# Minibinder design review: phenylacetic acid degradation protein

The target is the phenylacetic acid degradation protein from Acuticoccus.

Target sequence: MHLPDVQDYLAREFPQVFGSGHIVVEAAHDGVATLVLTPGDPHLRPGGIVSGPALMTLADAAAYAALLSLTAEAKMAVTTNLNISFLRAGAPGAPIRLVATVVKPGRRLSVIVAEAFAGDALLAHCTMTYAMPAADVAVVS

Starting binder sequence: SMELVAKFFLVRVKMYYLADELVSKLRSPDSDADVASVEIDNITVVVEKLSDNSFQALFKYALDDEEQEFDMEVFGDDDGYETMTLTVNQKYNN

Co-folded model of the target and the binder:
């Protein structure tokens, strides 16, 4: 899936997340996706710090984009596990860059790791598992 | 279908925000409760405080016995950092 196609696809199919332009796909290729969040009021907690749920949403979306960069079958993939550690509070108003990498592309389960940054500061580390669509295929070994 | 996948993603986004609200409620200095819950639309969220820095969320989405479970873990340190672990036990494609 080509980069313009990934962002256009996500904006079309997930307008409540991508339609406002706050989250943009900067890159998606070879199992790696970079998403950038420009926080607005819904993404912030008191003090202007990006919220945990906003980072979890960003990580989930980025993992999906990273899988789509490997195979169009990922369109039907869904999250089955998300583990996130919040390591540092972000600076108020800073853009958040999250990089998701598929570390294990599996037939049934794929494993993705993601890290969120404000500038050089690591804000969060996330590990996710996605269930890949079932294939009704006879196995030939 | 793609409509179902998009719906599950939006439900997960809503679940992240609901779980965070319930965790905040359980962490309030005025609260002695170890469990908080909410039901909104077809989503039921129950969050249990396991320790001062660990929470587990169980989500039930009333769509043909679909059930999701979240494990949230929150840590503080000298700078007030939080660690949150979310575990979703989901059978989307059963």
């Amino acid at each position: 899936m080509h980069l313009p196609d990934v962002q256009d696809y996500l904006a079309r199919e997930f307008p409540q997340v991508f339609g406002s332009g706050h989250i943009v796909v900067e890159a998606a290729h070879d199992g790696v996706a970079t998403l950038v969040l420009t926080p607005g009021d819904p993404h912030l907690r008191p003090g202007g710090i990006v919220s945990g749920p906003a980072l979890m949403t960003l990580a989930d979306a980025a993992a999906y984009a990273a899988l789509l960069s490997l195979t169009a079958e990922a369109k039907m993939a869904v999250t089955t596990n998300l583990n996130i550690s919040f390591l540092r509070a972000g600076a108020p108003g800073a853009p958040i860059r999250l990089v998701a990498t598929v570390v294990k592309p599996g037939r049934r389960l794929s494993v993705i790791v993601a890290e969120a940054f404000a500038g050089d500061a690591l804000l969060a580390h996330c590990t996710m598992t996605y269930a890949m669509p079932a294939a009704d295929v006879a196995v030939v070994s | 279908s793609m409509e179902l996948v998009a719906k599950f993603f939006l439900v997960r986004v809503k679940m992240y925000y609901l779980a965070d609200e319930l965790v905040s409620k359980l962490r309030s200095p005025d609260s002695d409760a170890d469990v908080a819950s909410v039901e909104i639309d077809n989503i039921t969220v129950v969050v249990e405080k396991l320790s001062d820095n660990s929470f587990q969320a169980l989500f039930k989405y009333a769509l043909d016995d679909e059930e999701q479970e979240f494990d949230m873990e929150v840590f503080g340190d000298d700078d007030g950092y939080e660690t949150m672990t979310l575990t979703v036990n989901q059978k989307y494609n059963n």

Every structure and outcome here is a computed prediction, and none rests on a binding measurement.

## Helix 1 and strand 5

The first variant combines L10N in the binder's helix 1 with N89H in a loop. L10 rests against target Q16, while N89 only grazes target T80. Introduce the pair and what you get is no real shift in predicted binding. N10 keeps a faint contact with target Q16, and H89 finds no lasting partner, which suggests that neither original side chain contributes much. The starting design stays.

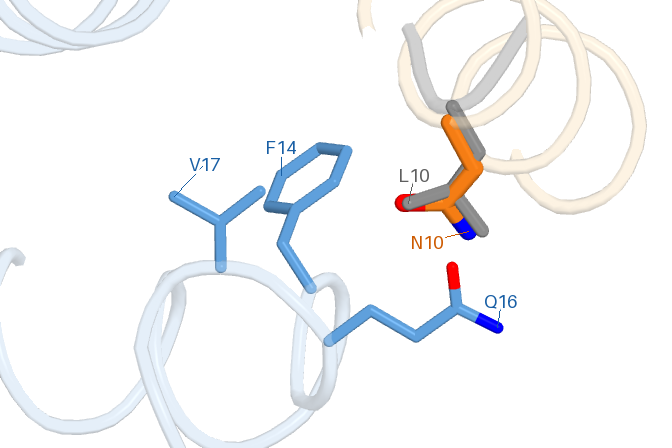
Binder replacement L10N, with the old side chain in gray, the new one in orange and target F14, Q16 and V17 in blue. Dashes in these pictures mark polar contacts in a single prediction; the description keeps to bonds found in a majority of the models.

The next variant pairs R12E in helix 1 with M84L in strand 5. R12 forms a salt bridge with target D60 and a hydrogen bond to target T79. M84 lies against target M56 and F86 and pairs its backbone with target I84. The sequence containing both is predicted to bind far more loosely and is dropped. It cannot be placed reliably on the target, so its contacts are unknown. Repulsion between E12 and target D60 is a plausible cause, though the two replacements are not separated.

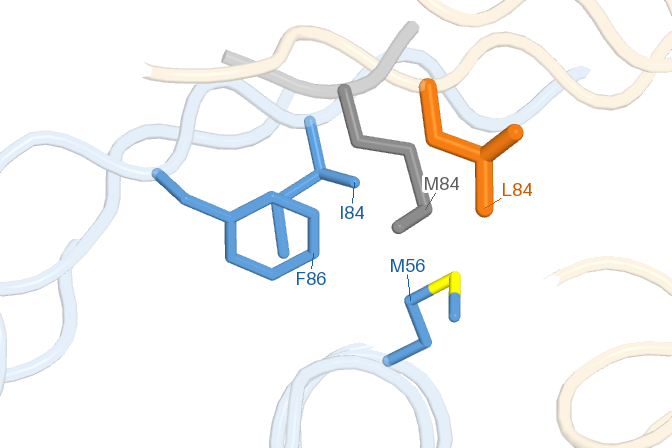
Binder replacement M84L beside target M56, I84 and F86.

F9K and L86V come together. In helix 1, F9 sits among target F14, V17, D60 and A61. In strand 5, L86 touches target M56 and L82 and makes backbone hydrogen bonds with target L82 and N83. Modeling suggests that the binder loses affinity, so neither is kept. K9 touches target F14 and Y64 and bonds to the backbone of target A77, while V86 pairs with target I84 instead. A charge in a largely nonpolar pocket could be responsible, as could the shifted strand pairing.

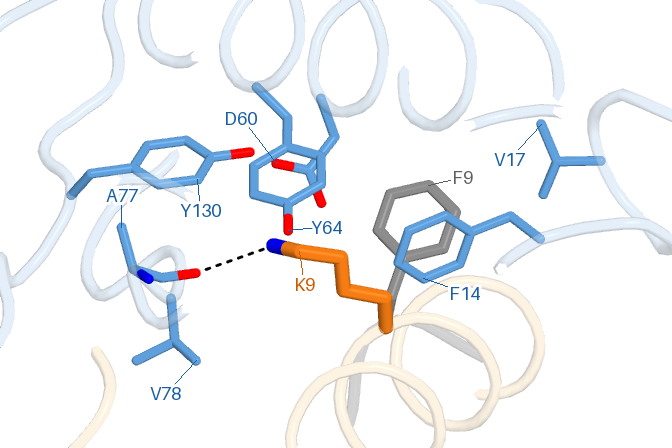
Binder replacement F9K among target residues including F14, D60, Y64 and A77.

Another variant joins S1D at the binder's N-terminus with V88Q in strand 5. S1 brushes target M76, and V88 leans on target T80. In this binder, the pair boosts predicted binding and gives the new best design so far. D1 remains marginal, whereas Q88 keeps the T80 contact and adds a hydrogen bond between the two backbones. Elsewhere, binder V5 loses target V78, and R12 loses its hydrogen bond to target T79. Longer strand pairing may explain the gain, but neither replacement can be credited alone.

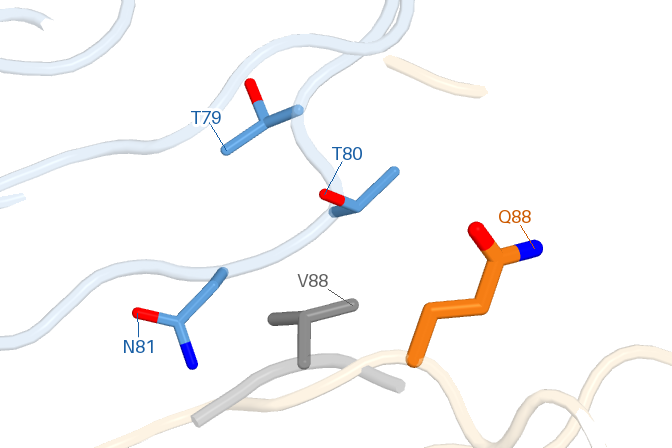
Binder replacement V88Q beside target T79, T80 and N81.

## The middle of strand 5

L86F changes a binder residue whose only steady contact is now a backbone hydrogen bond with target L82. Introduce it and what you get is an improvement in predicted binding, so it is carried forward with S1D and V88Q. The phenylalanine keeps that backbone bond, and binder R12 regains its hydrogen bond to target T79. The ring has no steady target contact of its own, so its benefit may be indirect, perhaps through how the strand and helix settle together.

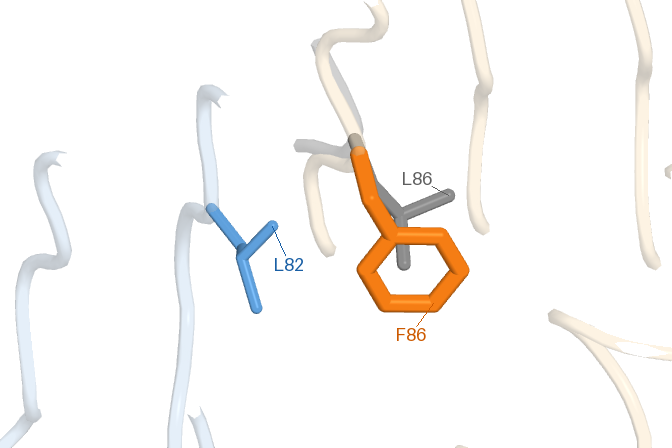
Binder replacement L86F beside target L82.

The following variant combines D34L, in a binder loop with no lasting target contact, and F86L, which restores leucine opposite target L82. This sequence is predicted to bind more loosely and is set aside. L34 also finds no partner. L86 keeps the backbone pairing and adds a bond to target N81, while binder M2 loses contact with target E13. The preceding variant points to the missing phenylalanine as the likely cause, although D34L may contribute.

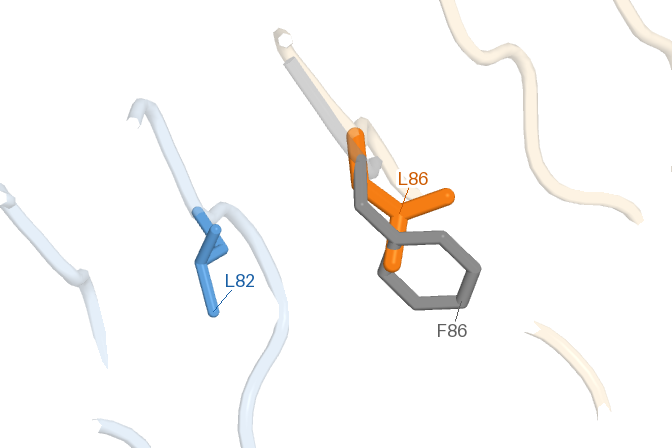
Binder replacement F86L beside target L82.

## The flank of helix 1 and the start of strand 5

L10I alters the binder leucine that meets target Q16. Modeling suggests that the binder roughly retains its affinity, and the best design so far stands. I10 still touches Q16, and binder Y17 gains a hydrogen bond to the backbone of target P42 without evident benefit. Side-chain branching seems to matter little here.

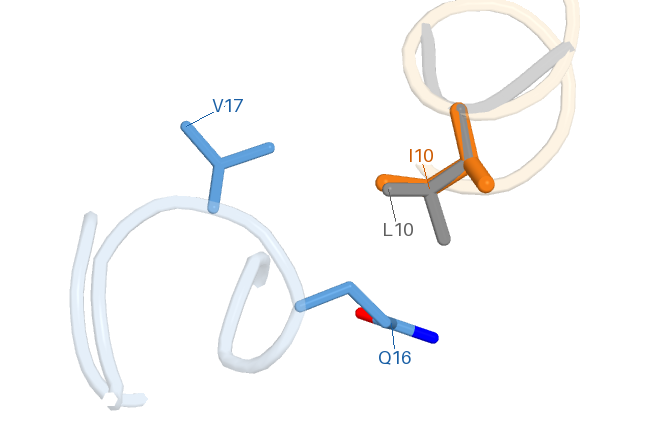
Binder replacement L10I beside target Q16 and V17.

M84H replaces the binder methionine lying against target M56 and F86. In this binder, it does not appreciably alter predicted binding and is not adopted. H84 loses target M56 but keeps target F86 and the backbone bond with target I84. Those surviving contacts may be all this position needs.

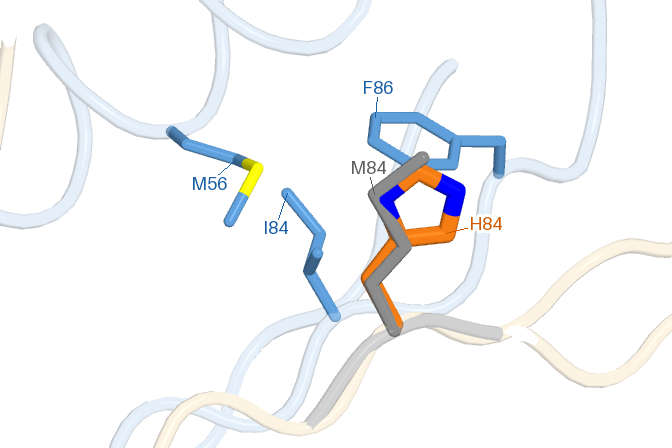
Binder replacement M84H beside target M56, I84 and F86.

E82Y changes a strand 5 residue that touches target F86 and pairs with its backbone. Introduce it and what you get is a decline in predicted binding, so E82 stays. Y82 keeps both interactions, so the contacts do not explain the loss. A bulky ring may simply fit poorly here.

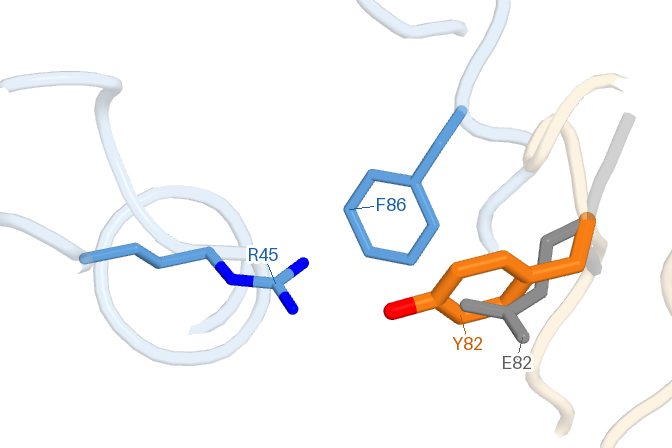
Binder replacement E82Y beside target R45 and F86.

## Helix 1 opposite target Q16 and D60

L10Y puts an aromatic ring where the binder's leucine touches target Q16. The sequence containing it is predicted to bind with about the same tightness, and L10 stays. Y10 also rests on Q16. With asparagine, isoleucine and tyrosine all tolerated, this looks like an undemanding edge of the interface.

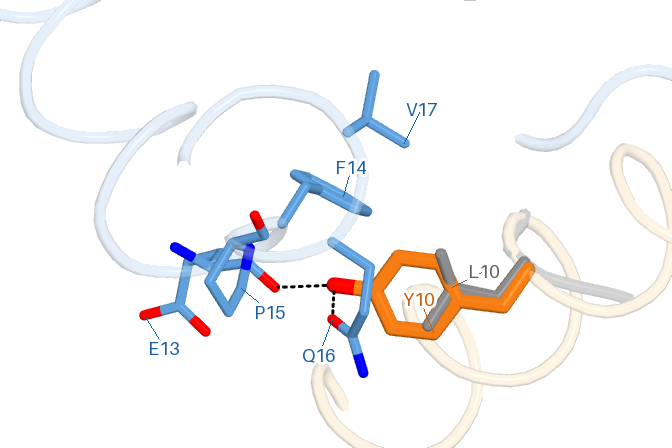
Binder replacement L10Y beside target E13, F14, P15, Q16 and V17.

R12P removes the binder arginine that bridges to target D60 and bonds to target T79. Modeling suggests that the binder loses affinity, and the variant is dropped. P12 hardly reaches D60, binder M2 loses target E13 and K75, and binder A6 loses target F14. The lost salt bridge probably matters, and proline, which lacks a backbone NH, may also distort the helix.

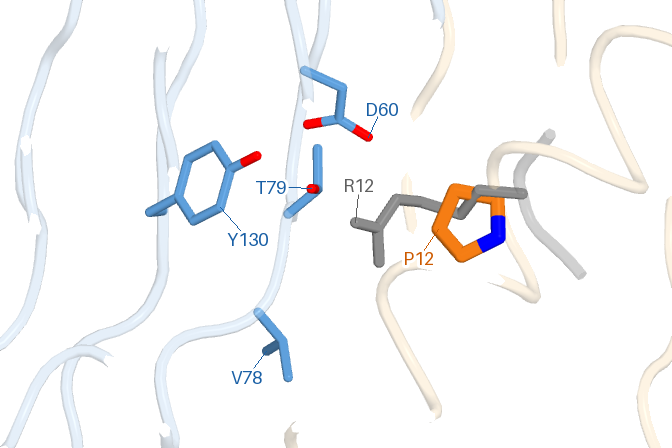
Binder replacement R12P beside target D60, V78, T79 and Y130.

## Both ends of strand 5

E82V returns to the binder glutamate that touches and pairs with target F86. In this binder, it leaves predicted binding essentially unaltered and is not kept. V82 holds only the backbone bond. Binder Y81 moves from target L87 to target F86, and the backbone of binder F86 gains a bond to target N81. The negative charge appears dispensable, so tyrosine's penalty more likely reflects size or shape.

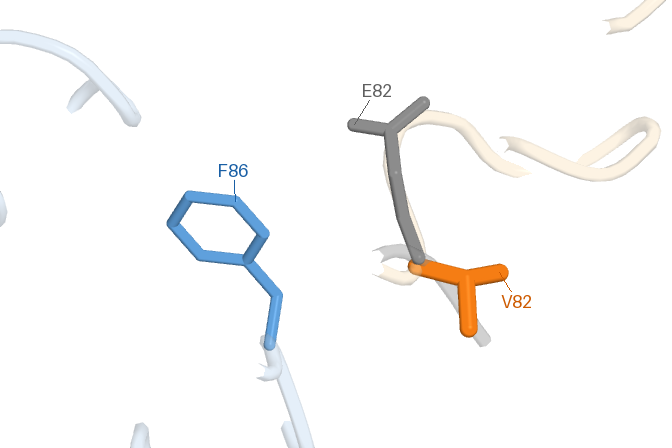
Binder replacement E82V beside target F86.

Q88T shortens the binder residue that lies against target T80 and pairs with its backbone. Introduce it and what you get is no clear shift in predicted binding, so Q88 stays. T88 loses the packing but keeps the backbone bond, suggesting that the pairing matters more than glutamine's side chain.

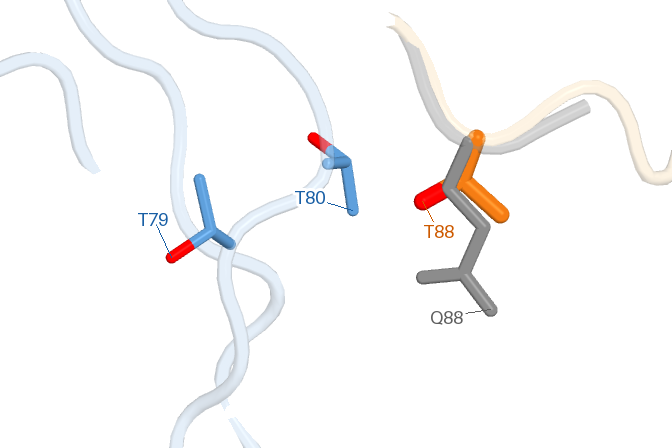
Binder replacement Q88T beside target T79 and T80.

## Around target P53 and M56

D20L replaces a helix 1 aspartate that touches target P53. The sequence containing it is predicted to bind more loosely and is discarded. L20 still touches P53, so the contacts offer no explanation. This position may be exposed enough to prefer a polar side chain.

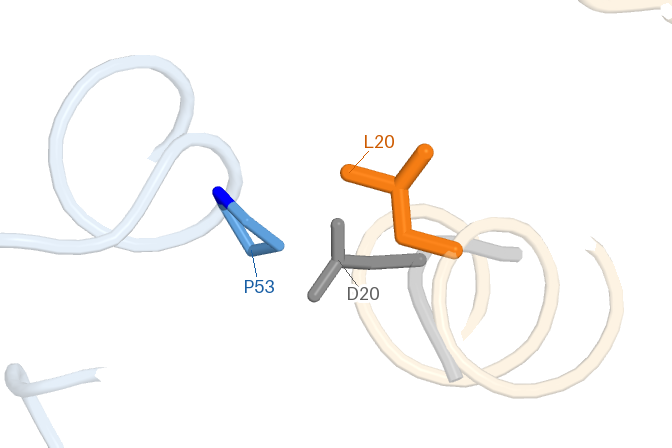
Binder replacement D20L beside target P53.

M84W enlarges the strand 5 residue that meets target M56 and F86. Modeling suggests that the binder retains about the same affinity, so M84 stays. Like histidine, W84 keeps target F86 and the backbone bond with target I84 but loses target M56. Binder F86 now reaches M56 and bonds through its backbone to target N81. The position seems to accept varied side chains while the pairing holds.

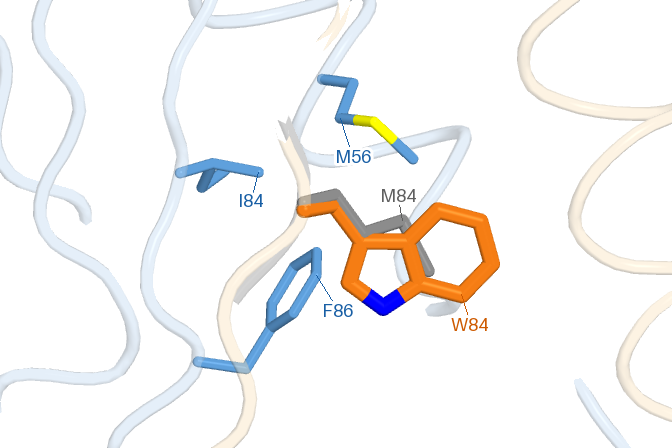
Binder replacement M84W beside target M56, I84 and F86.

Y17H changes the helix 1 tyrosine resting on target P53. In this binder, it reduces predicted binding and is not kept. H17 still touches P53, so the cause is uncertain. Aromatic rings often stack well on proline, and the smaller, more polar histidine may do so less effectively.

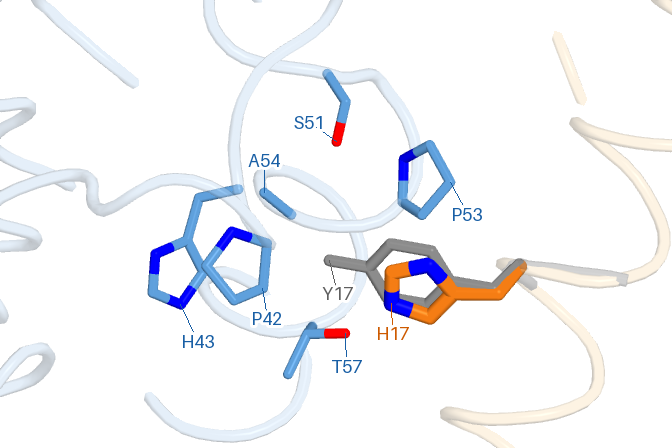
Binder replacement Y17H among target residues including P42, H43, P53 and T57.

## The whole interface

The best design overall carries S1D, L86F and V88Q. It is predicted to bind far better than the start, with a confidently modeled interface.

Final binder sequence: DMELVAKFFLVRVKMYYLADELVSKLRSPDSDADVASVEIDNITVVVEKLSDNSFQALFKYALDDEEQEFDMEVFGDDDGYETMTFTQNQKYNN

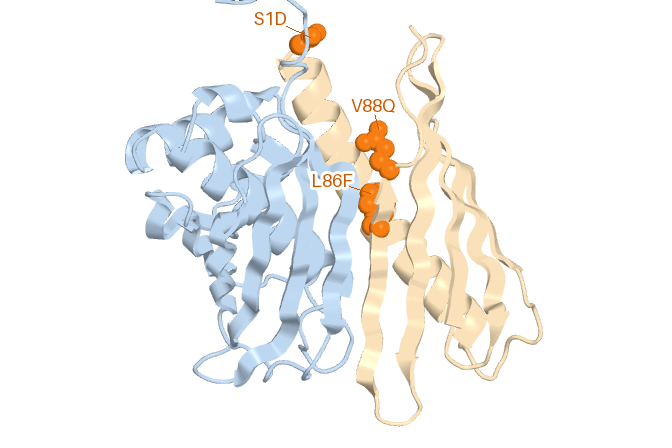
The final complex, with the target in pale blue, the binder in pale orange and the side chains that differ from the start as orange spheres.

The predictions favor a binder that pairs a strand with the target's T80 to F86 stretch and lays a helix alongside. Binder positions 82, 84, 86 and 88 supply the backbone hydrogen bonds. Position 86 does better with phenylalanine than leucine. Position 88 accepts glutamine or threonine, 84 accepts methionine, histidine or tryptophan, and 82 accepts glutamate or valine.

On the binder's helix, the predictions favor arginine at 12, facing target D60, with tyrosine at 17 and aspartate at 20 against target P53. Binder F9 fills a largely nonpolar pocket and is probably worth keeping, although it is never varied alone. Binder M2, V13 and Y16 also make contacts but remain untested, while position 10 is permissive.

The binder replacements that the predictions disfavor are proline at 12, histidine at 17, leucine at 20 and tyrosine at 82. Glutamate at 12 and lysine at 9 are also best avoided, though that evidence comes only from paired replacements.